# Mutating a minibinder against a Rhodobacterales antibiotic biosynthesis monooxygenase

The starting design is an 85-residue minibinder that sets its first two helices against an antibiotic biosynthesis monooxygenase from Rhodobacterales. All structures here are computer models, and their effects on binding are predicted, not measured.

Target sequence: MIVRIWQGWTTHENADAYEHLLTTKIIPAILAKEIPGLLDVEVFRRETEDETEFMTKYSFDKMDSVKLMAGGDPEKSFVPEEAQRVLKRFETFARHFEKKY

Starting binder sequence: SEELARYLRELFEFLAEKGDREVNREFIRLYMEVRRAKSPEEKRRAAERLAEFFLRWLDSIDVSEEEYERYRRIALAFFEKLLSS

The predicted pose of the binder on its target:
């Protein structure tokens, strides 16, 4: 099993707006594509001193399935323009890990 | 299938309009259980849990009779298609 991890950061003030956008629009739009081999999606949030951190974790059966979602360069992230308006900063890449346990 | 994708988009759009963070998260969690199912029986049980959750939620919210009937019908068609695919 492959997990795809991406991180983004908001100001504390924009955190709830981004979380709402992520959970009600961004993730649902991905799920509605019915990408073969996509098995799970999880969202994580924590407050730091100056920012709210978000991490998304997509679980796939294999790397080929990741490529169906991510396209030709699976390590490149896609961050919708609407999300960019509420994010302070974000990763332009995503990391892939093989789940061992 | 394109039919499943269309139903799913309609249900997600409705959840975004009428639901909240917890309802949306639970719908997604239950849908992903269907995706992870490894046997026809496991898939049936997961789809039944998803259907039961959505229909109970639909019964709990304040919507017009027309809206209620529309989304009840879309949900039942979606769940039937999930089981046949």

From binder helix 1, L4, L8 and F12 rest against target P28, L31, A32 and E34. Helix 2 runs from R21, which forms a salt bridge with target E19, past I28 and M32, which touch target L31. Farther along, binder R35 hydrogen-bonds to a target loop and R36 pairs with target D40.

Each round mutates the best design so far, called the reference.

## Round 1: R21H

With R21H, binding is expected to increase greatly over the starting design. Binder R21 pairs with target E19 but also lies near the positively charged target R45. Histidine hydrogen-bonds to E19 and touches T23, while binder I28 gains contact with target T23, I27 and P28. A more compact side chain and less repulsion may outweigh the backbone hydrogen bonds lost by binder S1 and R36. R21H is carried forward.

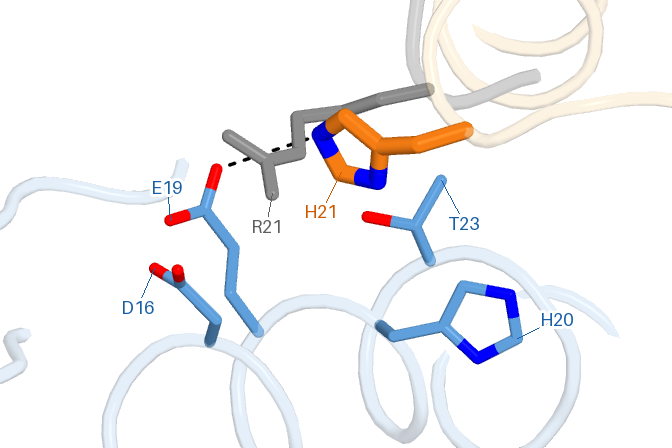
R21H near target D16, E19, H20 and T23, with the old side chain in gray, the new one in orange and target residues in blue. Here and below, any dashes link polar atoms that lie close in one sampled model; the description keeps to bonds found in a majority of the models.

## Round 2: Y31N

The Y31N variant loses predicted strength against the reference. In binder helix 2, Y31 lies against target L31 and hydrogen-bonds to E34, whereas asparagine, probably too short, makes no lasting contact. Binder R35 also trades its bonds to the backbone of target I35 and L38 for a bond to that of L31. Tyrosine stays.

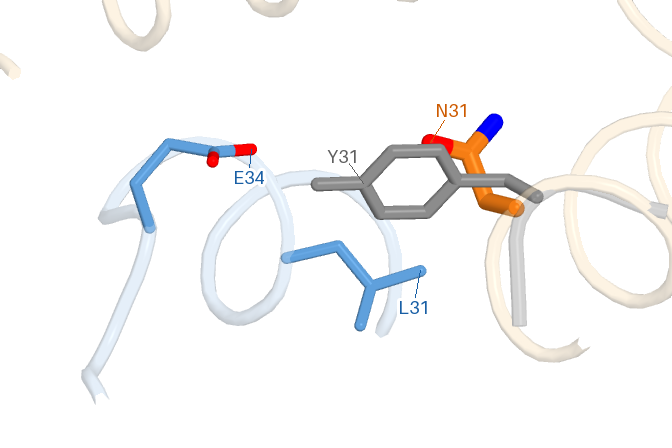
Y31N with target L31 and E34.

## Round 3: R35F

For R35F, the prediction is a large loss of affinity. Binder R35 forms a salt bridge with target E34 and hydrogen-bonds to the backbone of I35 and L38. Phenylalanine has no side-chain donors and only leans on E34. The binder repositions, gaining helix 1 contacts but loosening at H21 and N24, which suggests that the arginine anchors it. R35 is retained.

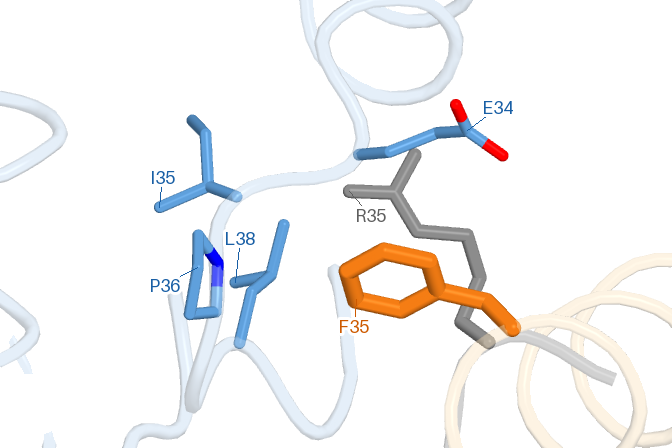
R35F with target E34, I35, P36 and L38, the old binder superimposed on the new pose.

## Round 4: H21F

Changing the binder by H21F brings a decline in modelled binding. Phenylalanine still touches target E19 and T23, but the hydrogen bond to E19 disappears, as does the contact between binder I28 and target T23. The larger ring may fit this spot less well. Histidine remains.

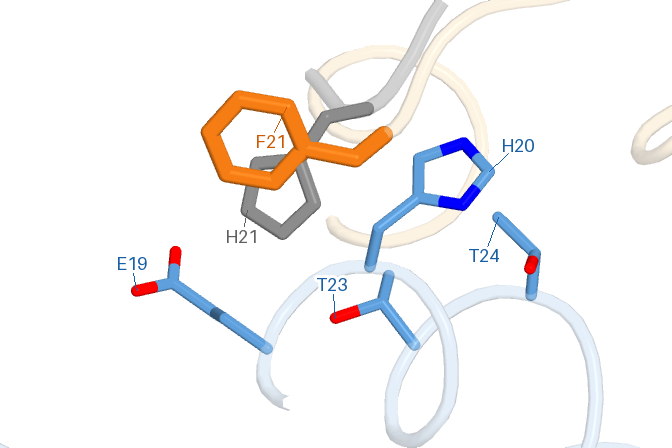
H21F with target E19, H20, T23 and T24.

## Round 5: L8F

With L8F, the modelled complex seems much more loosely bound. In binder helix 1, L8 touches target A32, and phenylalanine extends to P28 and L31 as well. Binder S1 and R25 gain polar contacts, but F12 loses target L31, N24 loses T24 and I28 loses T23. The ring plausibly crowds its neighbors off the target helix. Leucine is kept.

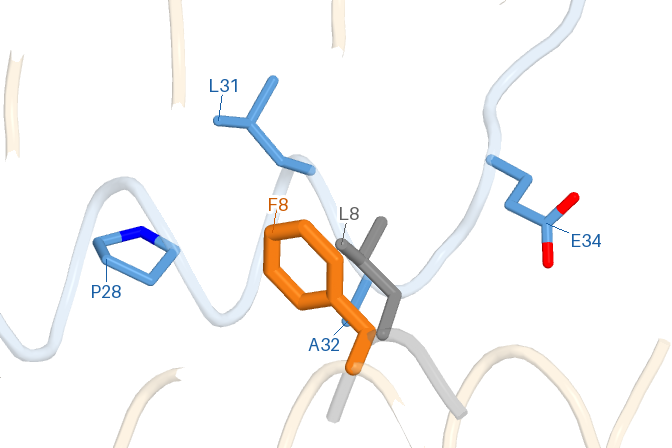
L8F with target P28, L31, A32 and E34.

## Round 6: F12W

F12W is expected to reduce binding sharply relative to the reference. Both rings rest against target P28 and L31 from binder helix 1, but with tryptophan, binder N24 loses target T24 and I28 loses P28. The bulkier indole seems to disturb nearby packing without finding new partners. F12 stays.

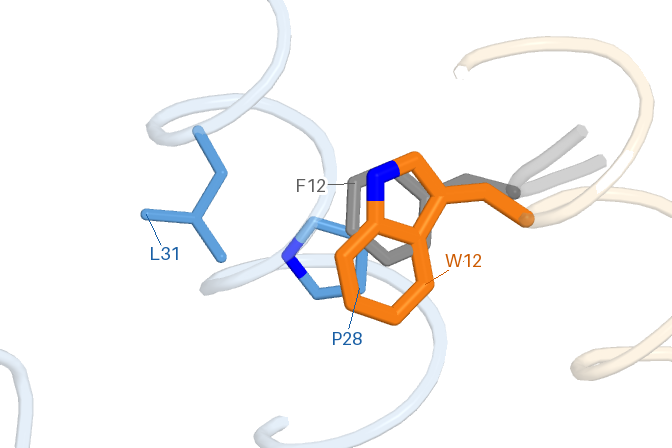
F12W with target P28 and L31.

## Round 7: R25Q

The interaction made by R25Q is predicted to be far weaker. In binder helix 2, R25 only grazes target T23, and glutamine only grazes E19 and T23, so the contacts do not explain the result. Removing a positive charge near the acidic E19 may contribute. The reference is unchanged.

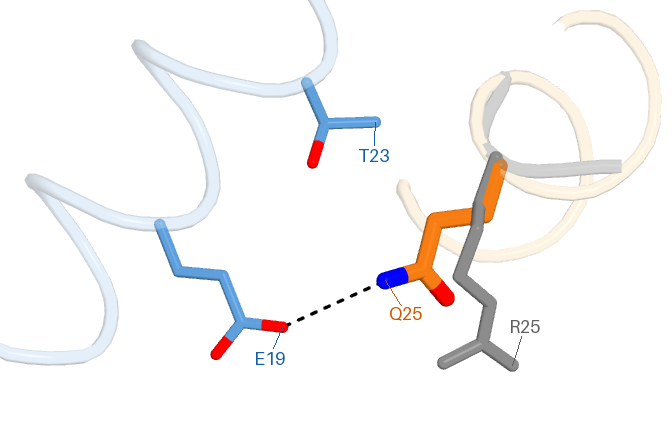
R25Q with target E19 and T23.

## Round 8: H21K

The predicted outcome of H21K is a loss of affinity. Lysine forms a salt bridge with target E19 but gives up histidine's packing against E19 and T23. Binder R36 regains a bond to the backbone of target L39, while N24 and I28 lose contacts with the target helix. As with the original arginine, a long, charged side chain appears less suitable than a compact one. Histidine is retained.

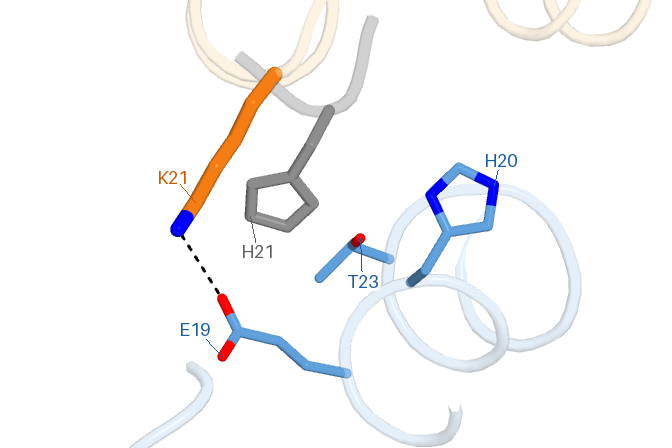
H21K with target E19, H20 and T23.

## Round 9: A16K

The mutation A16K leads to a decline in computed binding. In binder helix 1, A16 sits against target T24. Lysine loses that contact and places its positive charge near target K25. Repulsion is a likely cause, and a new hydrogen bond from binder H21 to target T23 does not compensate. Alanine remains.

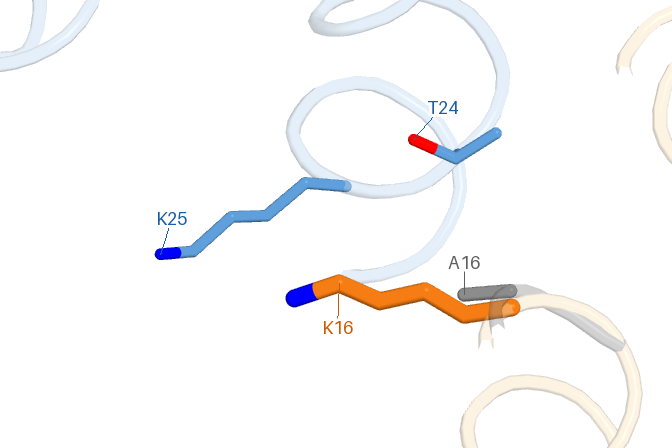
A16K with target T24 and K25.

## Round 10: A5S

With A5S, the complex seems more tightly bound in the model. Near the start of binder helix 1, A5 touches target E34. Serine instead hydrogen-bonds to the backbone of A32, near the end of the target helix, where carbonyl groups often lack partners. Its hydroxyl probably supplies one with little added bulk. A5S joins R21H in the reference.

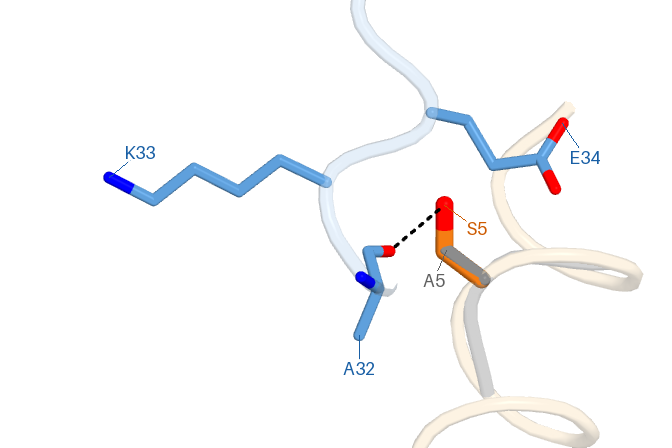
A5S with target A32, K33 and E34.

## Round 11: R35N

With R35N, binding is expected to fall far below the reference. Asparagine keeps a hydrogen bond to the backbone of target L38 but not to that of I35. Binder N24 gains target T23, while I28 loses it and Y31 loses L31. Together with round 3, this suggests that the loop needs arginine's combination of reach and hydrogen-bond donors. R35 is kept.

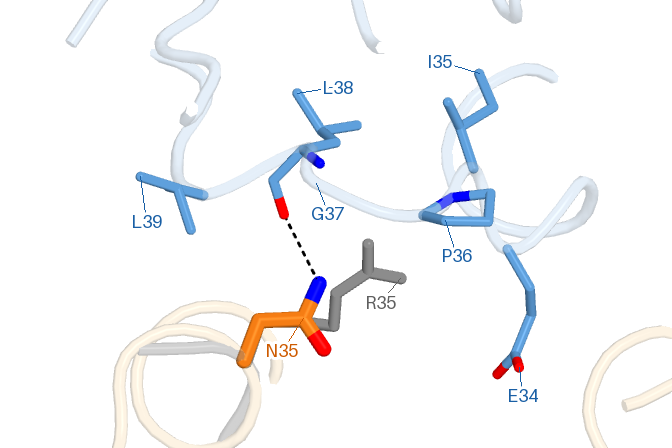
R35N with target E34, I35, P36, G37, L38 and L39.

## Round 12: I28Q

The I28Q variant loses much of its predicted strength. Binder I28, in the middle of helix 2, contacts target T23, I27, P28 and L31. Glutamine hydrogen-bonds to the T23 backbone but loses I27. Despite some new contacts elsewhere, binder Y31 and R35 lose hydrogen bonds and M32 loses target V41. A polar amide probably suits this largely hydrophobic patch poorly. Isoleucine stays.

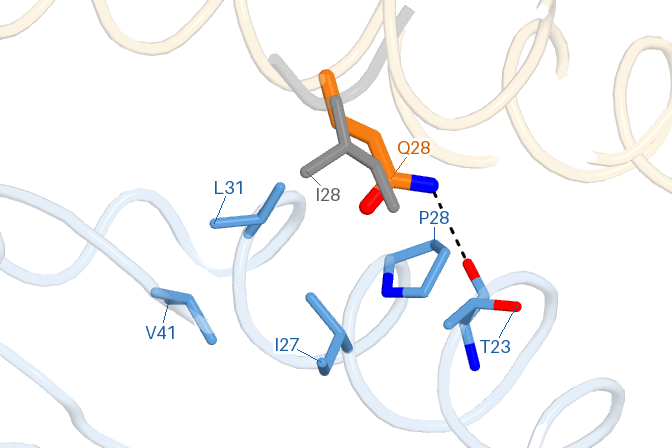
I28Q with target T23, I27, P28, L31 and V41.

## Round 13: H21I

For H21I, the prediction is a gain of affinity. Isoleucine gives up the hydrogen bond to target E19, but keeps contact with E19 and T23 and adds H20. That bond is thus dispensable, and a compact, branched side chain may fit the target helix better than the rings or long, charged chains tried so far. The reference now carries S5 and I21.

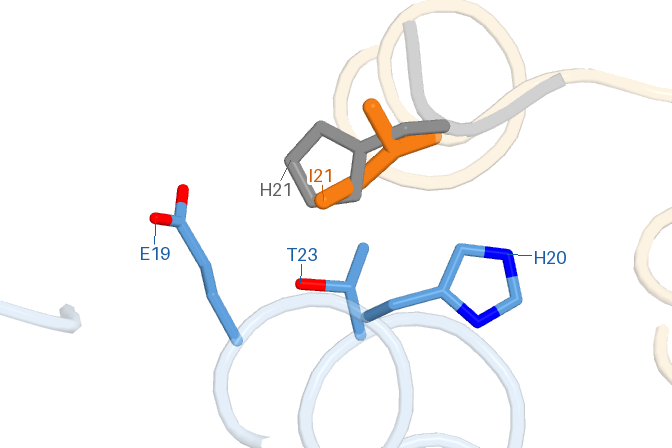
H21I with target E19, H20 and T23.

## Round 14: F12W

Applied to the updated reference, F12W brings a decline in predicted binding. Tryptophan keeps phenylalanine's contact with target P28 but loses L31, while binder L8 picks up target E34. The details differ from round 6, yet both results suggest that the indole is too large here. Phenylalanine is retained.

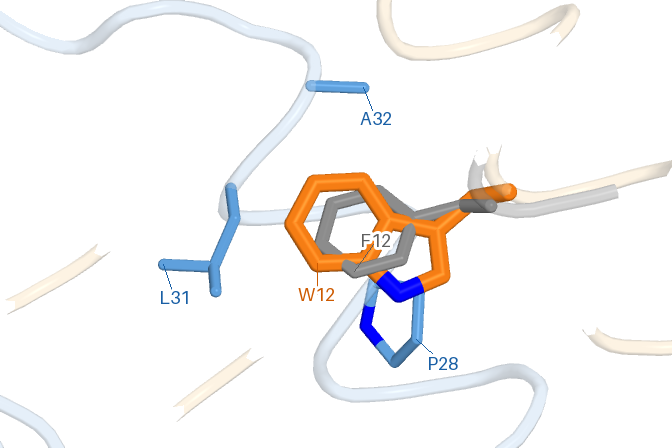
F12W with target P28, L31 and A32.

## Round 15: N24V

With N24V, the modelled complex seems about as tightly bound as the reference. In binder helix 2, N24 touches target T24. Valine touches both T23 and T24, but binder I28 loses T23, so the changes may cancel. The mutation is not carried forward.

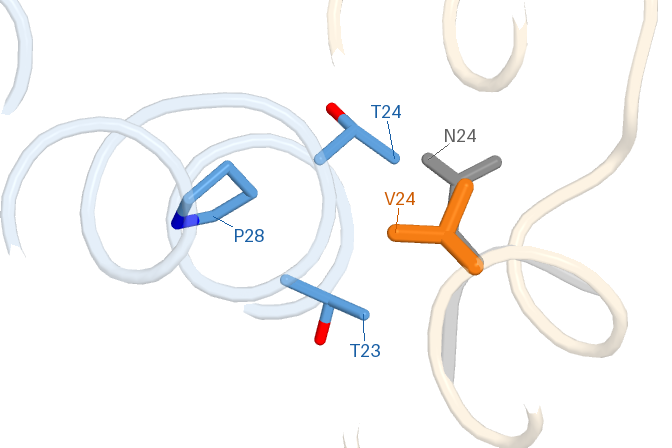
N24V with target T23, T24 and P28.

## Round 16: I21Y

I21Y is expected to decrease binding relative to the reference. Tyrosine keeps isoleucine's contacts with target E19, H20 and T23 and adds a hydrogen bond to E19, while binder L8 gains target E34. These contacts do not account for the decline, although round 4 also points to a poor fit for large rings. Isoleucine remains.

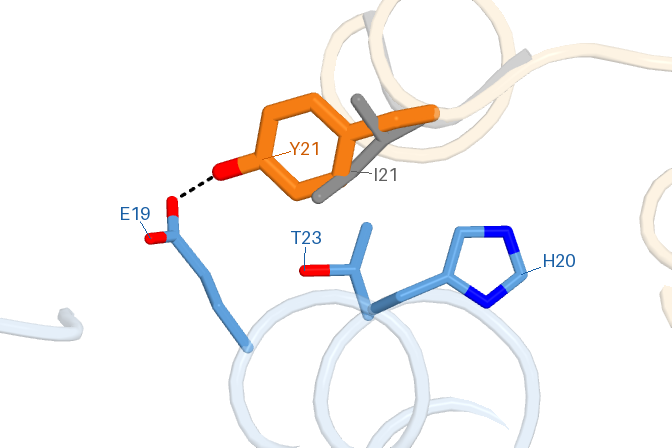
I21Y with target E19, H20 and T23.

## Round 17: A16G

The A16G variant roughly keeps the predicted strength of the reference. Without alanine's methyl group, binder position 16 only brushes target T24, and binder I28 loses target T23. The methyl contact therefore seems to contribute little, which favors charge or bulk as the explanation for round 9. Alanine is kept.

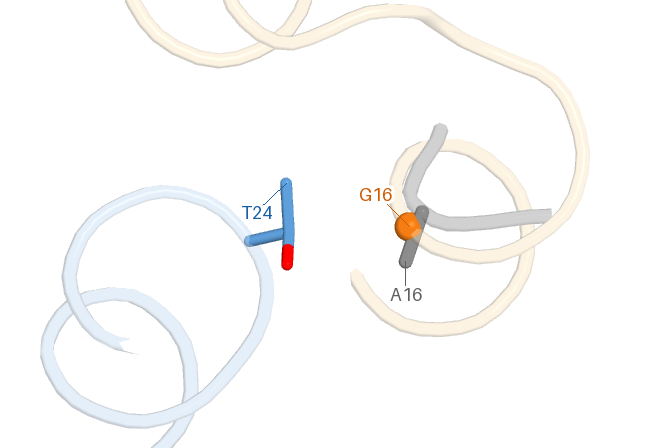
A16G with target T24.

## The final design and what the target favors

The best design comes from round 13 and differs from the start by A5S and R21I. Its interface is modelled with confidence, and it is predicted to bind much better than the starting design.

Final binder sequence: SEELSRYLRELFEFLAEKGDIEVNREFIRLYMEVRRAKSPEEKRRAAERLAEFFLRWLDSIDVSEEEYERYRRIALAFFEKLLSS

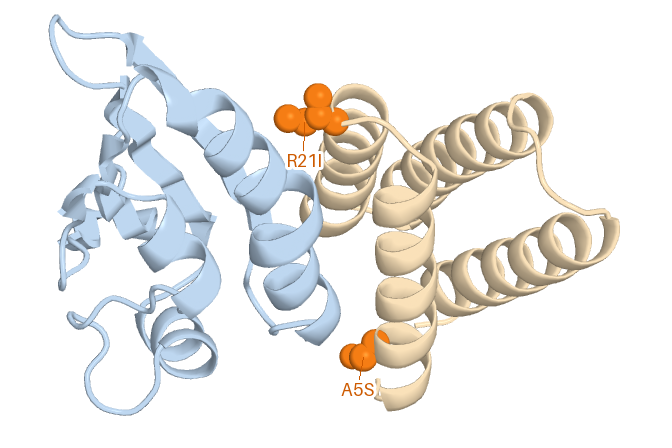
The final complex, with the target in pale blue, the binder in pale orange and the side chains that differ from the start as orange spheres.

The predictions favor a closely fitted hydrophobic center, with binder L8, F12 and I28 covering the target helix around P28, L31 and A32. Beside it, binder Y31 supplies both a ring for target L31 and a hydroxyl for E34. Binder M32 and R36 extend the interface to target L39 and D40, although neither is tested by mutation.

At the edges, the predictions favor a small hydrogen-bond donor at binder position 5 for the target A32 backbone, and a compact, branched side chain at 21 against target E19, H20 and T23. Arginine is preferred at 35, for the backbone of target I35 and L38, and at 25, which pairs with target E19 in the final model. Position 16 tolerates alanine or glycine, and position 24 asparagine or valine.

The predictions disfavor added bulk at binder positions 8 and 12, a polar residue at 28, large rings or long, positive side chains at 21, and lysine at 16 beside target K25. They also disfavor giving up the reach and polar groups of binder R25, Y31 and R35.